Target, an EthD family reductase from Acetobacteraceae (possibly a single domain of it): MFVVSVMYPTEDDTAFDFDYYMKTHIPMVQSLWTAFGVRDIRVLRGTGAPGGGQPAYLAIAHLTFPSASDFEKAVAQHGQEVMGDIPKFTNIKPLLQFSELLT

Starting binder, a nanobody numbered sequentially along its chain: DVQLVESGGGLVQPGGSLRLSCAASGRTDFILATGWFRQAPGKAREFVVAIKAIGKTDDAVSLEGRFTISRDNAKNTVYLQINSLRPEDTAVYYCASEVVDFWSSKPGPGEYEYWGQGTLVTVSS

Modelled complex:
């Protein structure tokens, strides 16, 4: 299984609207990308770091696809709509990582 | 892609004011922030002020309150009001945008990917 991790780094003077993210953005991603096999969308809210500091990331989402090709097809069809929605809930530039699910 | 066009530069007397405009076109829904930078002759480009697409931080005030940034979303335009101009404010002023992008998220200084051509502000002495 192919995993796309979307990570929003903790930065000074930034905002992240978790209500919009959970109520609008994530459901939209699920709806648009179900046809391409997306599943197990897991959203993490950063709460801290060792020693009581700020988390490295305010939010992380893991999206699981059957393959990299399925993700590429999803992006080709609806990627601009998904990316264009991001500025509605945050001013943080996300970092993306692609991974193989080992479990 | 985002395209940015600055306008409103010119020659002004000390103590005067100008309003610079930064008109955005293309994928403007990808914009996370728009900032103003300036470069005086023989000097490095410096950050002036930025406005973010969302958030409670308002960088509306810079340089002792003389510079104010604002936005008109209907026109996809960001403004820089520059007041009480001094000869040391003479520079080329650039607007730049930070955008969401999967493939080019590592831009140059300030993490701004798209830049306008610049507009010259000259303050006579």
């Amino acid at each position: 299984m192919f995993v796309v991790s979307v990570m929003y780094p903790t930065e000074d003077d930034t905002a992240f609207d978790f209500d919009y993210y959970m109520k609008t953005h994530i459901p939209m991603v699920q709806s648009l990308w179900t046809a391409f096999g997306v599943r197990d969308i897991r959203v993490l809210r950063g709460t801290g770091a060792p020693g009581g500091g700020q988390p490295a990331y305010l939010a992380i989402a893991h999206l699981t696809f059957p393959s990299a090709s399925d993700f590429e097809k999803a992006v080709a069809q609806h990627g601009q709509e998904v990316m264009g929605d991001i500025p509605k809930f945050t001013n943080i530039k996300p970092l993306l990582q692609f991974s193989e699910l080992l479990t | 892609d985002v395209q940015l066009v600055e306008s409103g530069g010119g020659l002004v007397q000390p103590g005067g004011s100008l309003r610079l405009s930064c008109a955005a076109s293309g994928r403007t829904d990808f914009i996370l922030a728009t900032g103003w930078f300036r470069q005086a002759p023989g000097k490095a480009r410096e950050f002036v002020v930025a406005i973010k697409a969302i958030g409670k931080t308002d960088d509306a005030v810079s340089l002792e309150g003389r510079f104010t940034i604002s936005r008109d979303n209907a026109k996809n335009t960001v403004y820089l009001q520059i007041n009480s101009l001094r000869p040391e404010d003479t520079a080329v002023y650039y607007c730049a945008s930070e955008v969401v992008d999967f493939w080019s998220s590592k831009p140059g200084p300030g993490e701004y990917e798209y830049w306008g051509q610049g507009t010259l502000v000259t303050v006579s002495s």

All structures and effects here are computed by a prediction model rather than measured.

## I31Y and G55T

Binder I31 in CDR1 grazes target P87, and G55 in CDR2 grazes target A15. With I31Y and G55T in place, predicted binding falls sharply. The model finds no reliable pose. Both edits add bulk and may crowd the interface, but their effects cannot be separated.

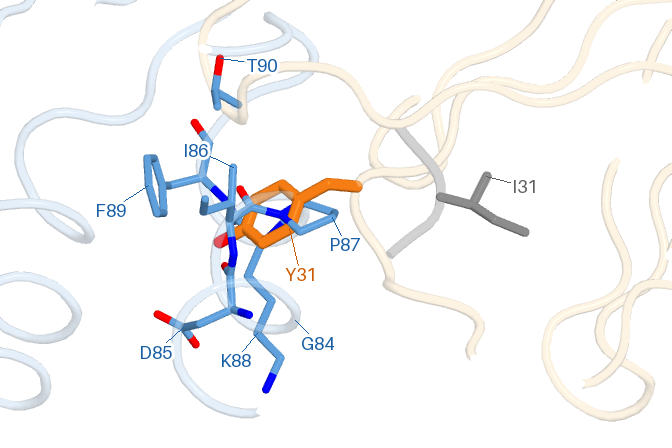
I31Y near target P87, with the old side chain gray, the new one orange and target residues blue. In every panel, a dashed line is a polar contact in that particular model; the text follows the consensus of the predictions, so the two can differ.

## L32I and E98Y

Binder L32 in CDR1 rests against target P87, N91 and K93, while E98 in CDR3 also meets K93. Upon L32I and E98Y, the complex is predicted to form far less readily. Its geometry becomes uncertain. Either the shifted branch point at 32 or the loss of an acid beside the target lysine could be responsible.

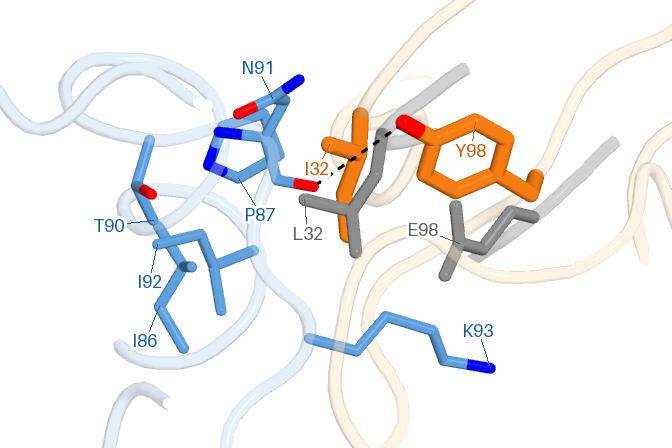
L32I and E98Y with target P87, N91 and K93.

## K106Q

Binder K106 in CDR3 only brushes target L95. In a word, the prediction for K106Q is neutral. Glutamine keeps that light touch, binder P107 gains contact with target K93 and L95, and binder W103 leaves target F98. The positive charge appears dispensable.

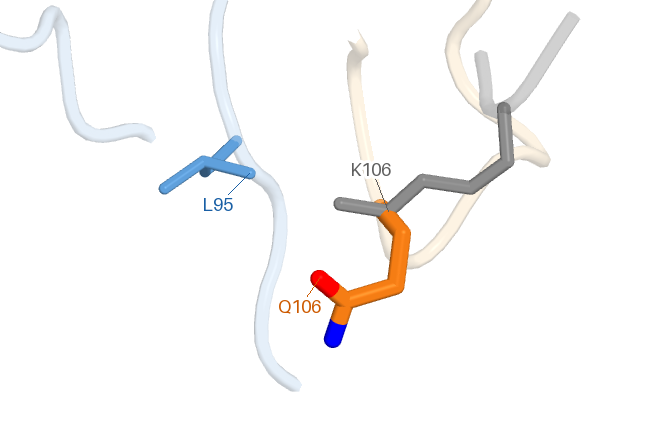
K106Q beside target L95.

## V99I

Binder V99 in CDR3 makes marginal contact with target K93. Benchmarked against the best design so far, still the starting one, V99I ranks about equally for predicted binding. The contact stays marginal, so the extra methyl group probably has nothing to fill.

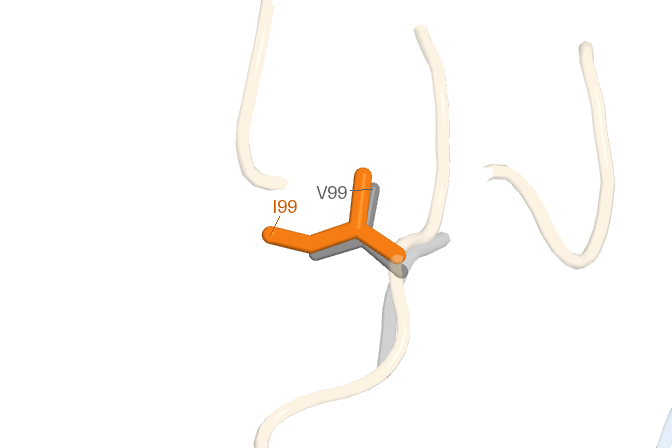
V99I, with no target residue close enough to show.

## T57K

Binder T57 in CDR2 skims target D13. The prediction flags T57K as probably making little difference to affinity. Lysine could pair with the aspartate but finds no stable partner. Binder R27 loses a hydrogen bond to target Q80, K52 loses one to D13, and D29 slips off G84, all at little apparent cost.

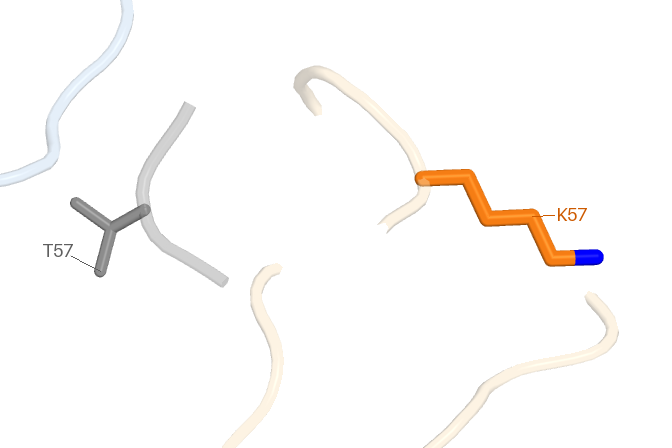
T57K, with no target residue in drawing range.

## F30L

Binder F30 in CDR1 lies against Q80, M83 and G84 on a target helix. With F30L in place, predicted binding rises. Leucine keeps only the M83 contact, while binder P107 settles against target L95. A smaller, flexible hydrophobic group may suit the methionine and let the binder seat better. F30L is carried forward into the best design so far.

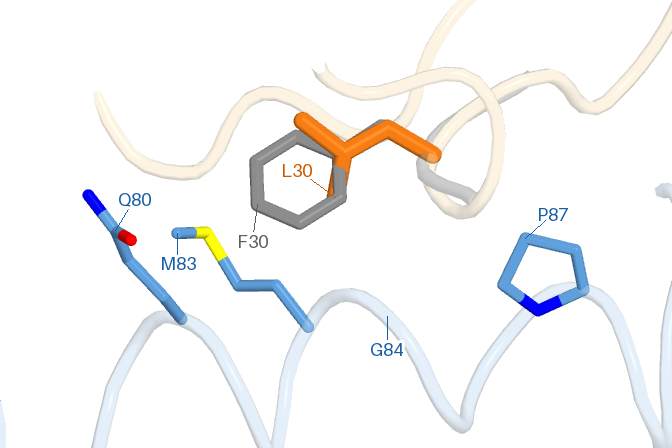
F30L beside target Q80, M83 and G84.

## R27M and F102L

Binder R27 in CDR1 lies along target Q80 and hydrogen-bonds to both its side chain and backbone. F102 in CDR3 nestles among target M83, I86 and L96. What happens to predicted binding with R27M and F102L is that it drops steeply. Methionine cannot donate those bonds and hardly reaches Q80, while leucine keeps M83 and L96 but misses I86. Either loss, or both, could explain the drop.

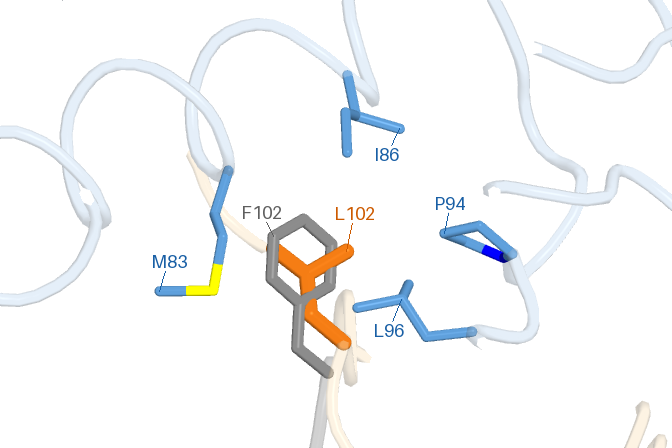
F102L among target M83, I86 and L96.

## T57K and P109F

Binder T57 now has no consistent target contact, and P109 in CDR3 leans on target E11. Upon T57K and P109F, the modelled complex forms about as readily as before. Neither new side chain engages the target steadily, though binder W103 picks up target V75. An acidic loop residue probably offers the aromatic ring little.

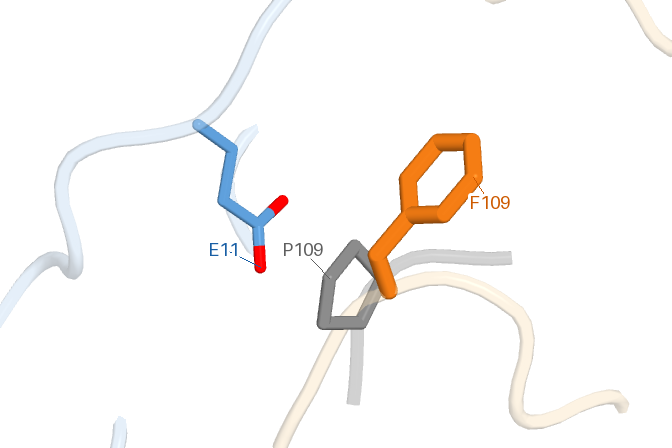
P109F near target E11.

## D29F

Binder D29 in CDR1 sits against target G84. Summed up briefly, the prediction for D29F is much worse. No dependable pose emerges. Glycine has no side chain, so its partner lies close to the helix backbone, where a ring may not fit.

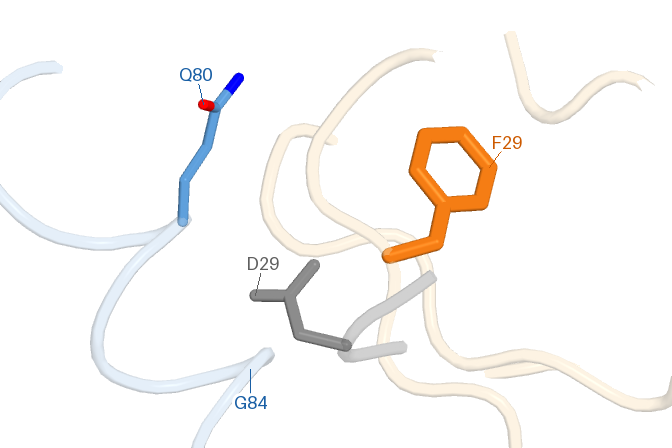
D29F near target Q80 and G84.

## D29W

This variant replaces the same binder aspartate, next to target G84, with tryptophan. Against the best design so far, D29W ranks far lower for predicted binding. Again the model cannot place the binder with confidence. The two aromatic variants suggest that this position needs small size, polarity or negative charge, without showing which.

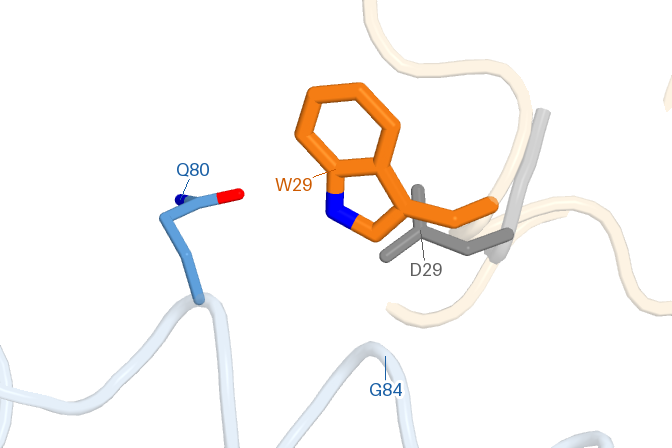
D29W near target Q80 and G84.

## K52R

Binder K52 in CDR2 hydrogen-bonds to the backbone of target D13 and touches N91. The flag on K52R is that predicted affinity is essentially unchanged. Arginine reproduces both interactions, so either long, basic hydrogen-bond donor seems to serve.

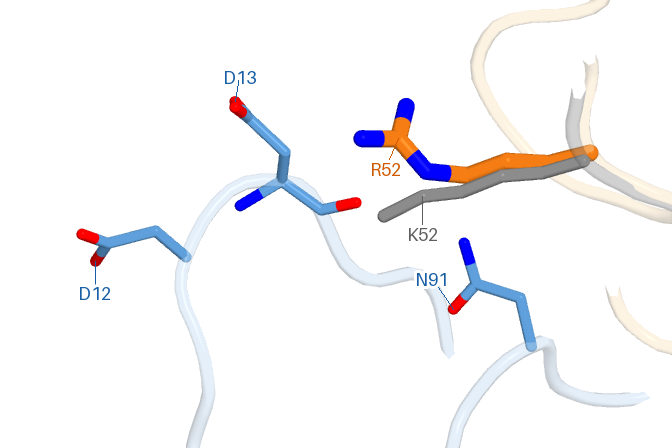
K52R with target D12, D13 and N91.

## G108P and P109S

In CDR3, binder G108 grazes target K93 and P109 contacts target E11. With G108P and P109S in place, predicted binding stays roughly level. The new proline fits against target P9, K93 and L95, and binder W103 reaches V75. However, serine lets go of E11, and the backbones of binder I54 and E111 lose hydrogen bonds to target N91 and K93. The gains and losses may cancel.

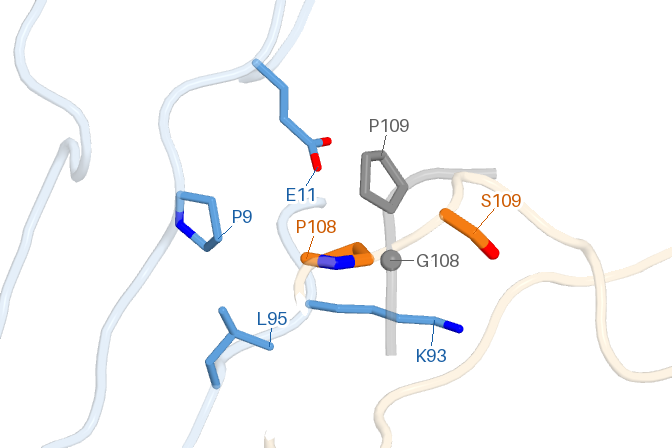
G108P and P109S with target P9, E11, K93 and L95.

## L30W

Binder L30, the leucine introduced earlier, contacts target M83. With L30W, predicted binding goes down. Tryptophan keeps M83, presses on target Q80 and hydrogen-bonds to its backbone, and binder W103 gains V75. Meanwhile binder R27 loses a bond to Q80, I54 loses packing against N91, and P107 leaves L95. Both aromatics tried at 30 trail leucine, which suggests that bulk here disturbs the fit elsewhere.

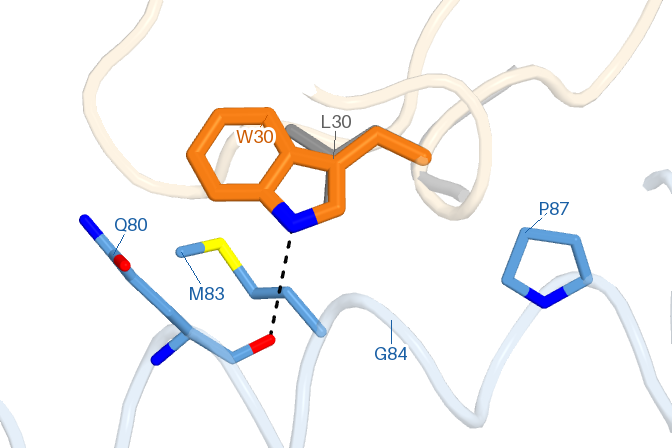
L30W beside target Q80, M83 and G84.

## L32N

Binder L32 sits among target P87, N91 and K93. Upon L32N, the complex is expected to form much less readily. The model settles on no trustworthy arrangement. Asparagine is close to leucine in size but polar, so the likely loss is hydrophobic contact with the proline ring and the lysine's carbon chain.

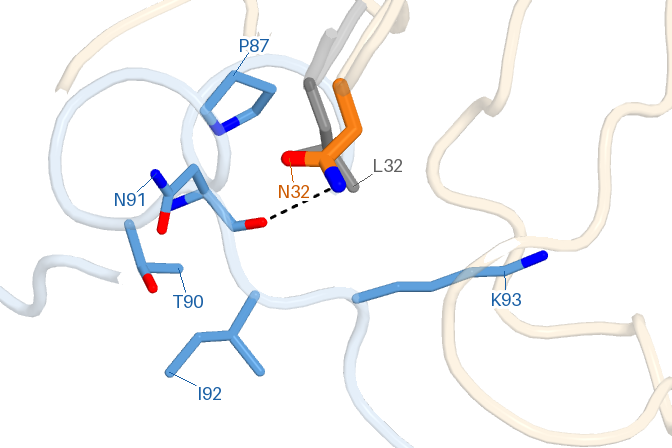
L32N with target P87, N91 and K93.

## G108R

Binder G108 lies just within reach of target K93. The one-word forecast for G108R is neutral. Arginine also makes only glancing contact. Binder S104 gains a backbone-to-backbone hydrogen bond with target L96, while I54 loses its bond to N91. Position 108 seems open enough to accept very different residues.

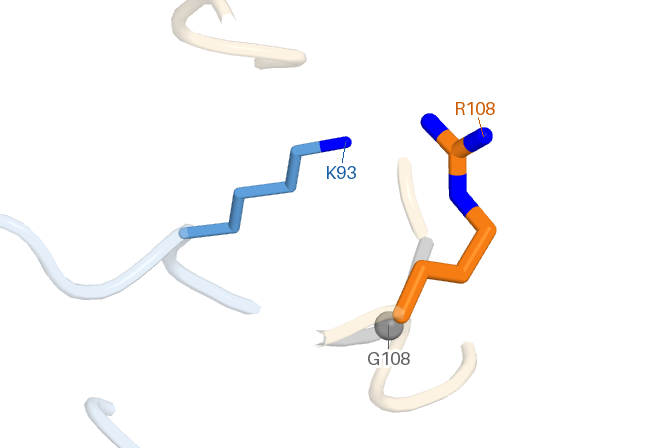
G108R near target K93.

## I54L and P109N

Binder I54 in CDR2 touches target A15, F89, T90 and N91, and its backbone hydrogen-bonds to N91. P109 rests on target E11. Compared with the best design so far, the variant with I54L and P109N ranks higher for predicted binding.

Leucine contacts target K88, F89 and T90, and the backbone bond to N91 now comes from binder A53. Asparagine stays on E11, while binder E111 loses its bond to K93. Leucine's shape may suit this surface, or asparagine may suit the acidic loop, but neither edit is tested alone. Both are kept.

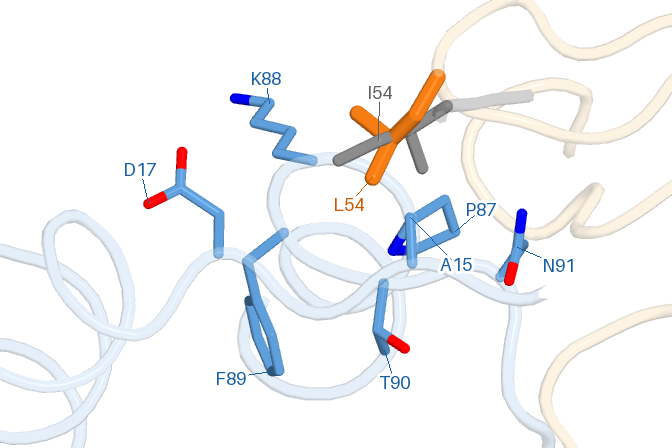
I54L beside target K88, F89, T90 and N91.

## The resulting design

The best design overall carries F30L, I54L and P109N. Its predicted binding is far better than the starting design's, with moderate confidence in the modelled interface.

Final sequence: DVQLVESGGGLVQPGGSLRLSCAASGRTDLILATGWFRQAPGKAREFVVAIKALGKTDDAVSLEGRFTISRDNAKNTVYLQINSLRPEDTAVYYCASEVVDFWSSKPGNGEYEYWGQGTLVTVSS

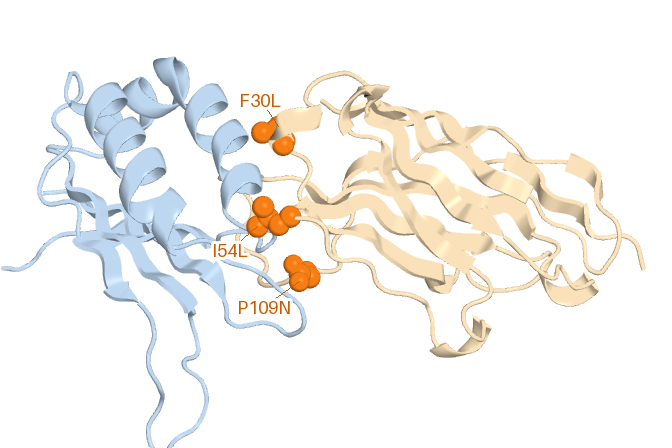
The whole final complex, with the target pale blue, the binder pale orange and the changed side chains as orange spheres.

## What this target wants

The predictions favor hydrophobic side chains of the right size along the target's helical face. Binder L30 meets target M83, and L32 meets P87, N91 and K93. Binder V100 and F102 share target M83 and I86, with F102 also reaching V82 and L96, and W103 covers F71 and F98. Leucine has direct support at 30 and 32, whereas F102 is varied only in a pair, and V100 and W103 not at all.

Polar contacts surround this patch. The modelled interface uses binder R27 at target Q80, lysine or arginine at 52 for the D13 backbone, the A53 backbone at N91, and E113 in a salt bridge with K93. Binder L54 and N109 are favored as a pair. Binder D58 remains near the like-charged target D13, an untested place for improvement.

The predictions argue against aromatics at binder 29 and 30 and asparagine at 32, and against the pairs I31Y/G55T, L32I/E98Y and R27M/F102L. The edits tried at 57, 99, 106 and 108 change little. Overall, a comfortable fit appears to matter more than additional contacts.